# Substitutions in a minibinder against a PIN domain-containing protein

The binder covered a surface of an alphaproteobacterial PIN domain-containing protein made of several helices and their adjoining loops. It offered hydrophobic side chains, exposed backbone groups and a few glutamates. The binder was a helical protein of 93 residues. All structures and outcomes here came from computational prediction, and none was measured experimentally.

Target sequence: MRHLLLDTHAWAWSMTADIRLSATAIAAIEQAETVSISAISLFEIGQKVRFGKWPEMAPFLDQLIPLAKEQGGRLLEVSLETSLLAATLAWDHRDPFDRIIAATAITRGLQLISTDSGFAALAVMQKWPGLVW

Starting binder sequence: SKTREEMKEEMIEMYEEMKEEGLLPTLMKAPKMRELIRIAKENGLKGVDPDDEEGFDIEKFIDFLGEDDELFEEFYEFMRRAARLELFWKRRQ

At the start, the binder's fifth helix made most of the contacts. Its Phe78, Arg81 and Leu85 gathered around target Ala17, while Arg84, Phe88 and Arg92 followed the target from Ile26 to Ala32. Binder Trp89 and Gln93 reached target Gln71 and Glu70, respectively. Binder Lys29, Ala30 and Pro31 covered a second patch, formed by target Thr16, Glu56, Pro59 and Phe60.

A script chose the substitutions. Each mutant was built on, and compared with, the working design, meaning the best one up to that point.

## R84L

R84L performed about as well as the starting design in silico and was not kept. Binder Arg84 had packed against target Ile26 and formed a salt bridge with Glu30, whereas leucine only rested against Glu30. Binder Arg81 and Leu85 also lost contacts with target Ala17. The contacts did not explain why these losses cost so little.

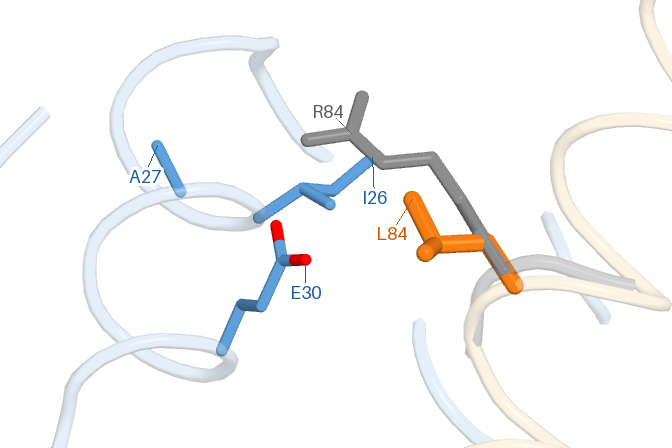
R84L near target Ile26, Ala27 and Glu30, with the old side chain in gray, the new one in orange and target residues in blue. Dashes in these pictures mark polar contacts in a single prediction; the discussion ignores those that don't recur across predictions.

## A30F+L85Y+F88W

A30F+L85Y+F88W was computed to be strongly unfavorable, and the binder could no longer be placed reliably. Binder Ala30 had touched target Thr16, Leu85 had nestled among Ser14, Ala17, Leu21 and Ile26, and Phe88 had covered Ile29. All the replacements were larger, so crowding was plausible, though no single one could be blamed.

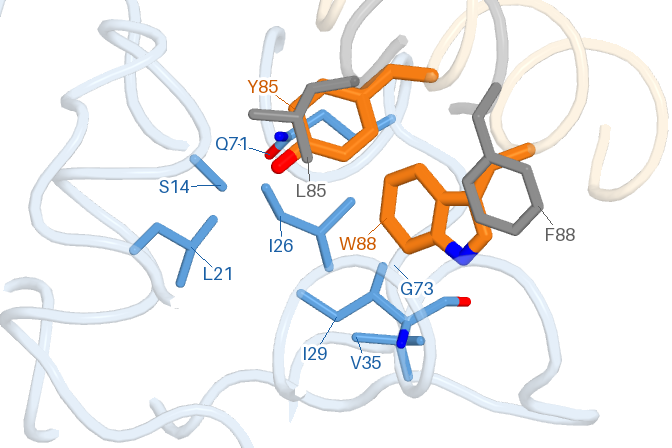
L85Y and F88W with target residues including Ser14, Leu21, Ile26 and Ile29.

## R81K+L85R+F88H

R81K+L85R+F88H underperformed severely in silico, yielding no dependable binding arrangement. Binder Arg81 had hydrogen-bonded to the backbone of target Ala17 and lain along Asp18 and Ile19. Lysine kept the charge but lacked the guanidinium group, while the other substitutions brought polar groups to largely hydrophobic contacts. Any of these could have contributed.

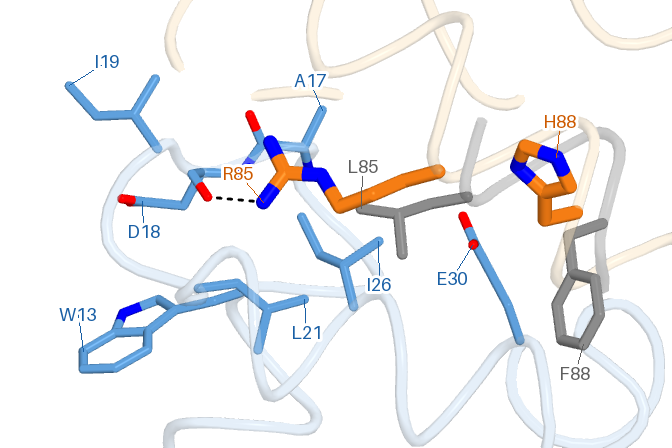
L85R and F88H with target residues including Ala17, Leu21, Ile26 and Glu30.

## F61L

F61L outperformed the starting design in silico and became the working design. Position 61, in the binder's fourth helix, made no persistent contact with the target as either phenylalanine or leucine. The interface therefore offered no explanation, although the smaller side chain may have suited the binder's own packing.

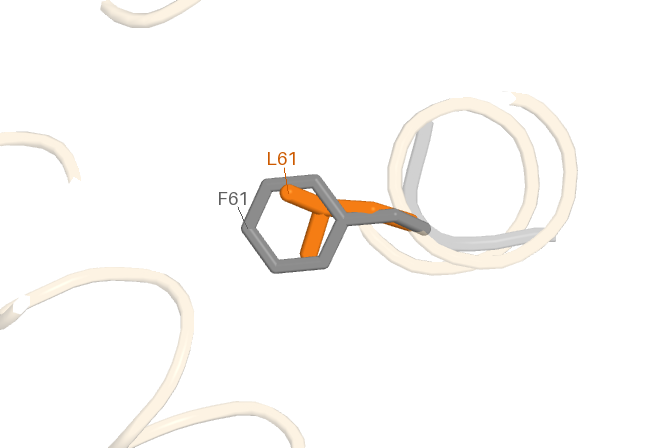
F61L, with no target residue close enough to be drawn.

## R84M

R84M was expected to hurt binding. In the working design, binder Arg84 packed against target Ile26 and Glu30 and paired with the glutamate's charge. Methionine kept only the Ile26 contact. The missing charge may have mattered, though the earlier leucine mutant had lost it without evident cost.

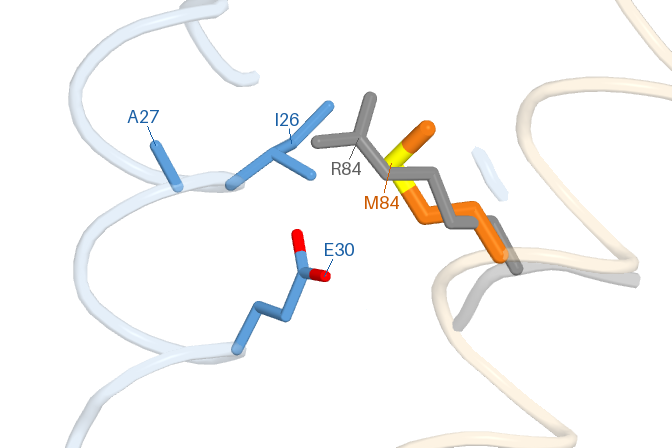
R84M beside target Ile26, Ala27 and Glu30.

## R34M+L85R+R92F

R34M+L85R+R92F proved highly unfavorable in the computation, which settled on no trustworthy complex. Binder Arg34 had only grazed target Glu56 and Pro59, but Arg92 had hydrogen-bonded to the backbone of Ala32 and Glu33, which a phenylalanine side chain cannot do. L85R again put a charge where leucine had met target Leu21 and Ile26, making it a suspect without isolating it.

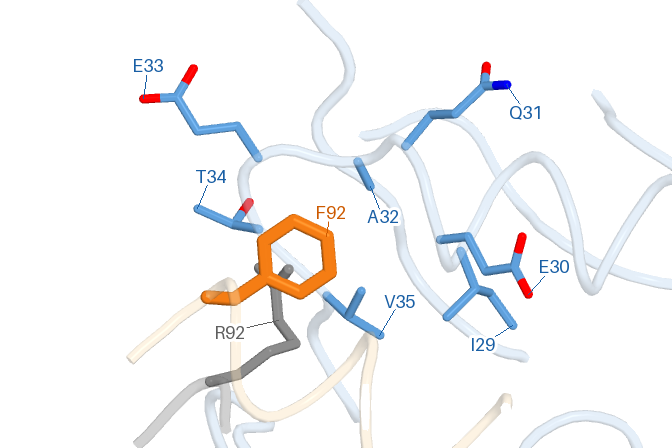
R92F near the target stretch from Ile29 to Val35, including Ala32 and Glu33.

## F78M

F78M was expected to hurt binding badly. Binder Phe78 had packed against target Ala17, and with methionine the model found no convincing placement for the binder. Since both residues are hydrophobic, the ring's shape or rigidity probably mattered, either against the target or within the binder.

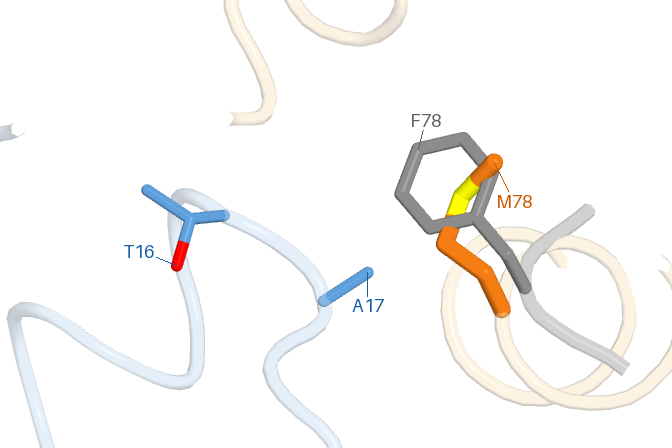
F78M next to target Thr16 and Ala17.

## E86Y

E86Y was computed to be favorable and joined F61L in the working design. Glu86, in the binder's fifth helix, had merely brushed target Ser14 and Met15. Tyrosine packed against Met15 and Ala17 and hydrogen-bonded to the Met15 backbone. A ring tipped with a hydroxyl appeared to suit this mix of nonpolar surface and exposed backbone better than a carboxylate did.

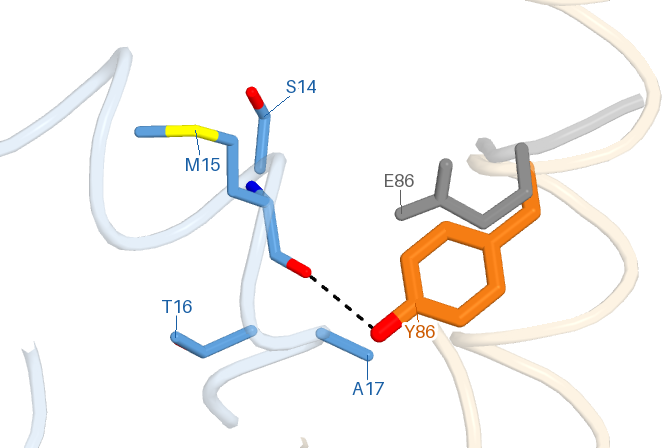
E86Y alongside target Ser14, Met15, Thr16 and Ala17.

## A30S+P31S+K90Y

A30S+P31S+K90Y underperformed the working design by a wide margin in silico. Binder Ser30 still touched target Thr16, but Ser31 gave up proline's packing on Thr16 and scarcely reached Glu56. Tyr90, like the lysine before it, only skimmed target Glu70, and binder Phe88 lost target Ile29. Losing proline's rigid ring at the start of the third helix was one possible cause among several.

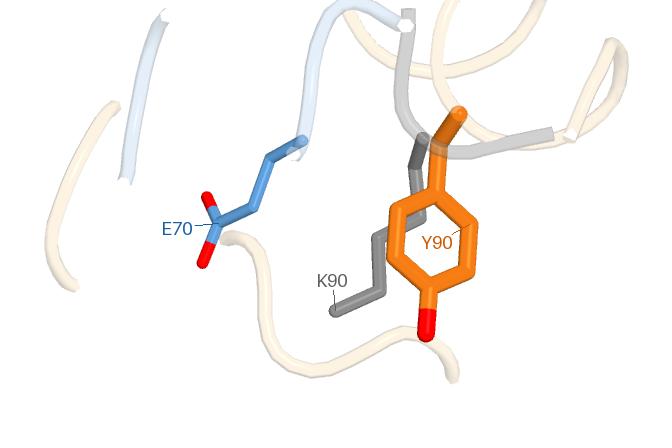
K90Y near target Glu70.

## K19R

K19R was computed to be roughly neutral and was set aside. Neither lysine nor arginine at this position in the binder's first helix held a contact with the target, consistent with a conservative exchange away from the interface.

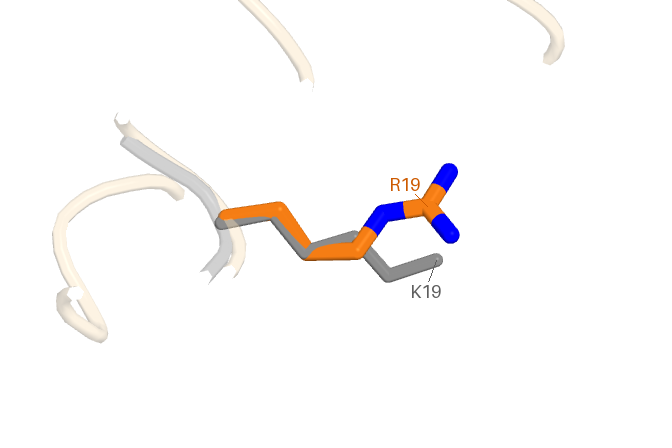
K19R, with no target residue near enough to appear.

## Y86W

Y86W matched the working design in silico, so tyrosine stayed. Tryptophan preserved the contacts with target Met15 and Ala17, adding packing on Thr16 and a hydrogen bond to the Ser14 backbone. However, binder Ala30, Arg84 and Phe88 lost their packing on target Thr16, Glu30 and Ile29, respectively. The larger ring's local gains seemed to be offset elsewhere.

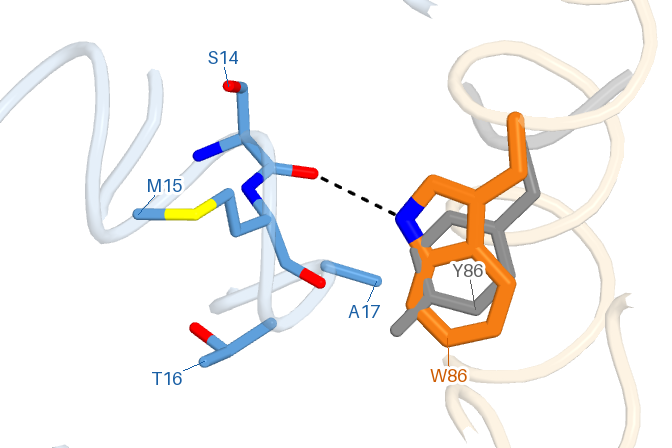
Y86W alongside target Ser14, Met15, Thr16 and Ala17.

## R84L with F61L and E86Y present

On this background, R84L was computed to be unfavorable. Leucine packed on target Ile26 and Glu30 as arginine had, but made no salt bridge. Binder Arg81 also lost its hydrogen bond to target Ala17 and its packing on Asp18. The same substitution had been neutral in the starting design, so the value of Arg84 apparently depended on the rest of the binder.

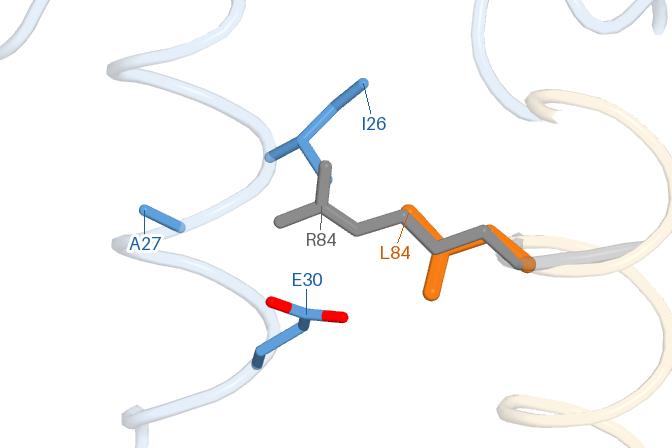
R84L beside target Ile26, Ala27 and Glu30.

## T3S+E53P+F88I

T3S+E53P+F88I made no appreciable difference in silico and was not carried forward. Binder loop positions 3 and 53 stayed clear of the target. Ile88 kept phenylalanine's contact with target Glu30 but not with Ile29. A smaller hydrophobic residue thus seemed tolerable there, at least in this combination.

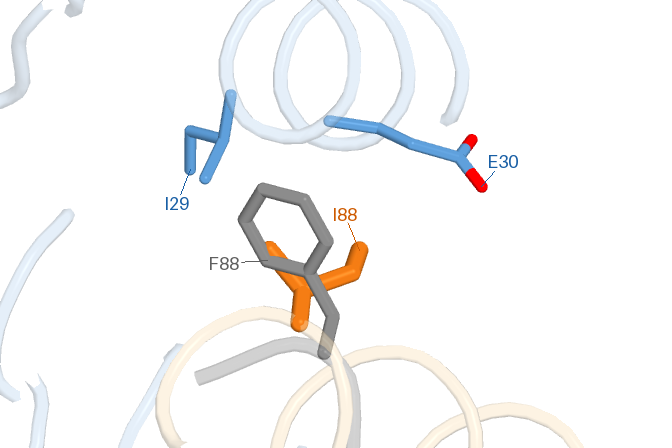
F88I near target Ile29 and Glu30.

## A30I+R84M+R92A

A30I+R84M+R92A was expected to hurt binding substantially. Binder Ile30 still met target Thr16, but Met84 packed without the salt bridge to Glu30, and Ala92 surrendered the hydrogen bonds to the Ala32 and Glu33 backbone. Binder Arg81, Leu85 and Tyr86 also lost packing on target Asp18, Ile26 and Ala17, respectively. Removing polar anchors along one helix may have loosened it, though the individual effects could not be separated.

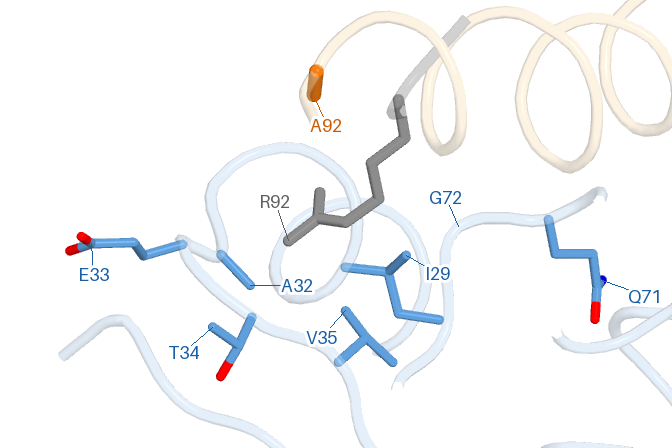
R92A with target residues including Ala32, Glu33, Thr34 and Val35.

## F78V

F78V underperformed in silico. Valine hardly reached target Ala17, against which phenylalanine had packed, and binder Leu85 and Tyr86 lost that residue too. The hydrogen bond from binder Arg81 moved from the backbone of target Ala17 to that of Leu21. Together with F78M, this suggested that the ring helped seat the helix, although it left unexplained why methionine fared worse than valine.

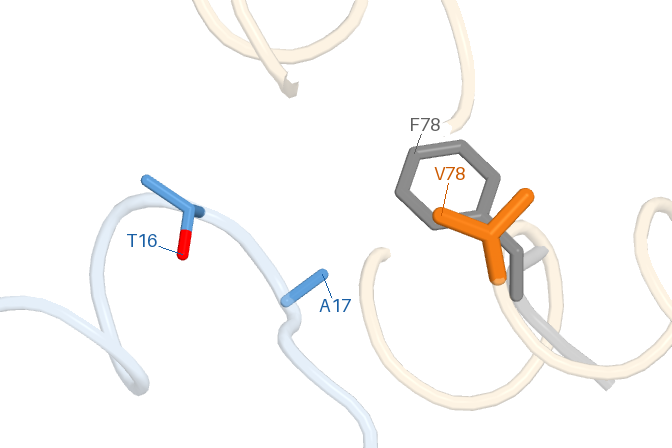
F78V next to target Thr16 and Ala17.

## R81D

R81D was computed to be very unfavorable. Binder Arg81 had hydrogen-bonded to the backbone of target Ala17 and packed along Asp18 and Ile19, whereas aspartate touched only Ile26. Binder Arg84 lost packing on target Glu30, as did Leu85 on Ala17. A short, negative side chain cannot donate a hydrogen bond to a backbone carbonyl, and it may also have been repelled by target Asp18.

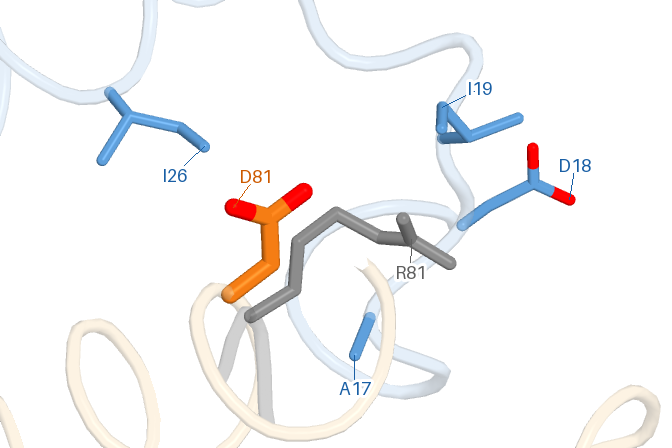
R81D among target Ala17, Asp18, Ile19 and Ile26.

## K29P+A30F+K90P

K29P+A30F+K90P underperformed heavily in silico, and the binder shifted on the target. Binder Pro29 kept target Phe60 but lost Pro59. Phe30 spread beyond target Thr16 to Met15, Ala17 and Phe60, while Pro90 met Val35 in place of a faint contact with Glu70.

Binder Thr26 newly reached target Leu67 and Glu70, and Arg81 packed on Ala17, but binder Pro31, Leu85 and Tyr86 all lost contacts. Prolines in helices and a bulky ring replacing alanine could each have disturbed the fit, and the new contacts evidently did not compensate.

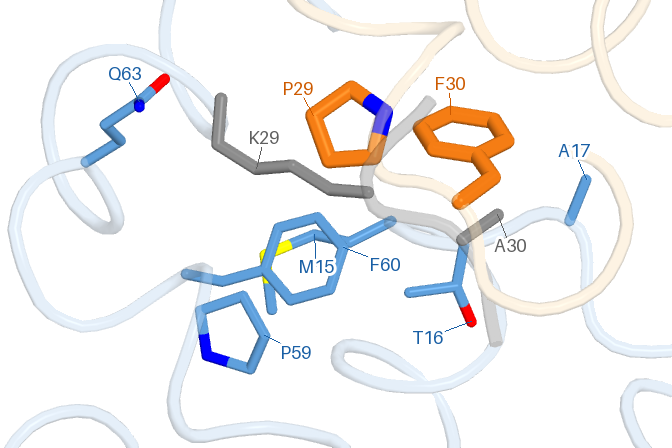
K29P and A30F with target residues including Thr16, Ala17, Pro59 and Phe60.

## R84F

R84F was expected to hurt binding. Phenylalanine retained the packing on target Ile26 and Glu30 but lacked arginine's salt bridge. Binder Leu85 lost target Ile26, and Arg81 traded its Asp18 contact for packing on Ala17 while its hydrogen bond moved to the Leu21 backbone. As with leucine on this background, packing alone appeared not to replace arginine.

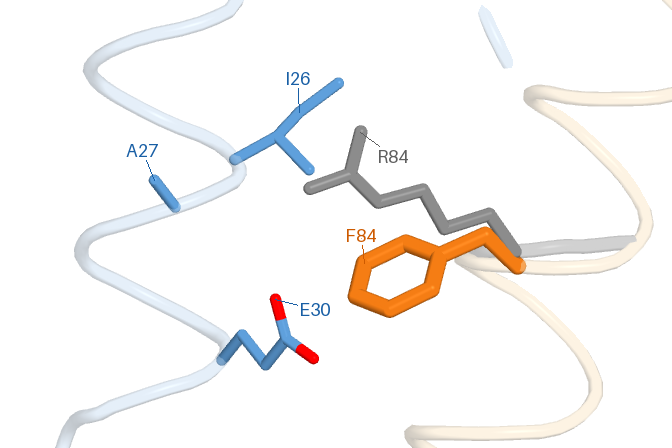
R84F beside target Ile26, Ala27 and Glu30.

## L23A+F75L+M79I

L23A+F75L+M79I outperformed the working design in silico and was adopted. Position 23, in the binder's second helix, and positions 75 and 79, in its fifth, had no lasting target contact before or after. Nevertheless, binder Arg81 gained packing on target Ala17, and Lys90 on Glu70. Repacking within the binder may have adjusted how the helix lay, but no substitution could be credited individually.

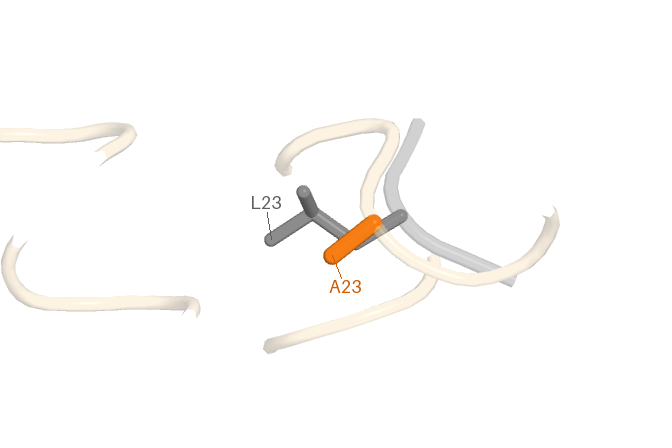
L23A, with no target residue within drawing range.

## The resulting design

The best design carried L23A+F61L+F75L+M79I+E86Y. It far outperformed the starting design in silico, and its interface was predicted with confidence.

Final binder sequence: SKTREEMKEEMIEMYEEMKEEGALPTLMKAPKMRELIRIAKENGLKGVDPDDEEGFDIEKLIDFLGEDDELFEELYEFIRRAARLYLFWKRRQ

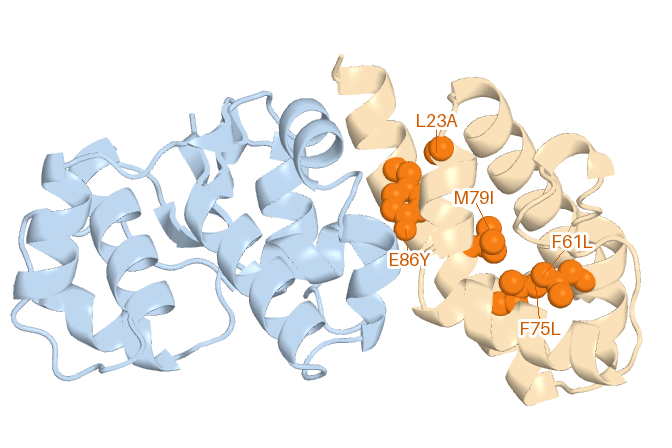
The whole final complex, with the target in pale blue, the binder in pale orange and side chains that differ from the start as orange spheres.

## What the predictions favored against this target

The predictions favored a helix anchored around target Ala17. The binder needed phenylalanine at 78, and arginine at 81 to reach the target backbone. Tyrosine or tryptophan at 86 added packing and backbone hydrogen bonding at target Met15. Leu85 supplied a hydrophobic contact with target Leu21 and Ile26, though it was never changed alone.

Farther along, arginine was preferred at binder position 84 in the improved designs, where it paired with target Glu30. Position 88 accepted phenylalanine or isoleucine, and Arg92 held the backbone of target Ala32 and Glu33. In the final model, binder Trp89 packed on target Ser14, Met15 and Gln71, Lys90 formed a salt bridge with Glu70, and Gln93 hydrogen-bonded to the Glu70 backbone. Binder Lys29, Ala30 and Pro31 remained on the second patch.

The predictions argued against methionine or valine at binder position 78, aspartate at 81, and hydrophobic replacements at 84. Combinations that put arginine or tyrosine at 85, removed Arg92 or altered positions 29 to 31 also fared poorly, although their causes were not isolated. Apart from E86Y, the computed gains came from keeping the contact residues and changing hydrophobic side chains that did not themselves hold the target.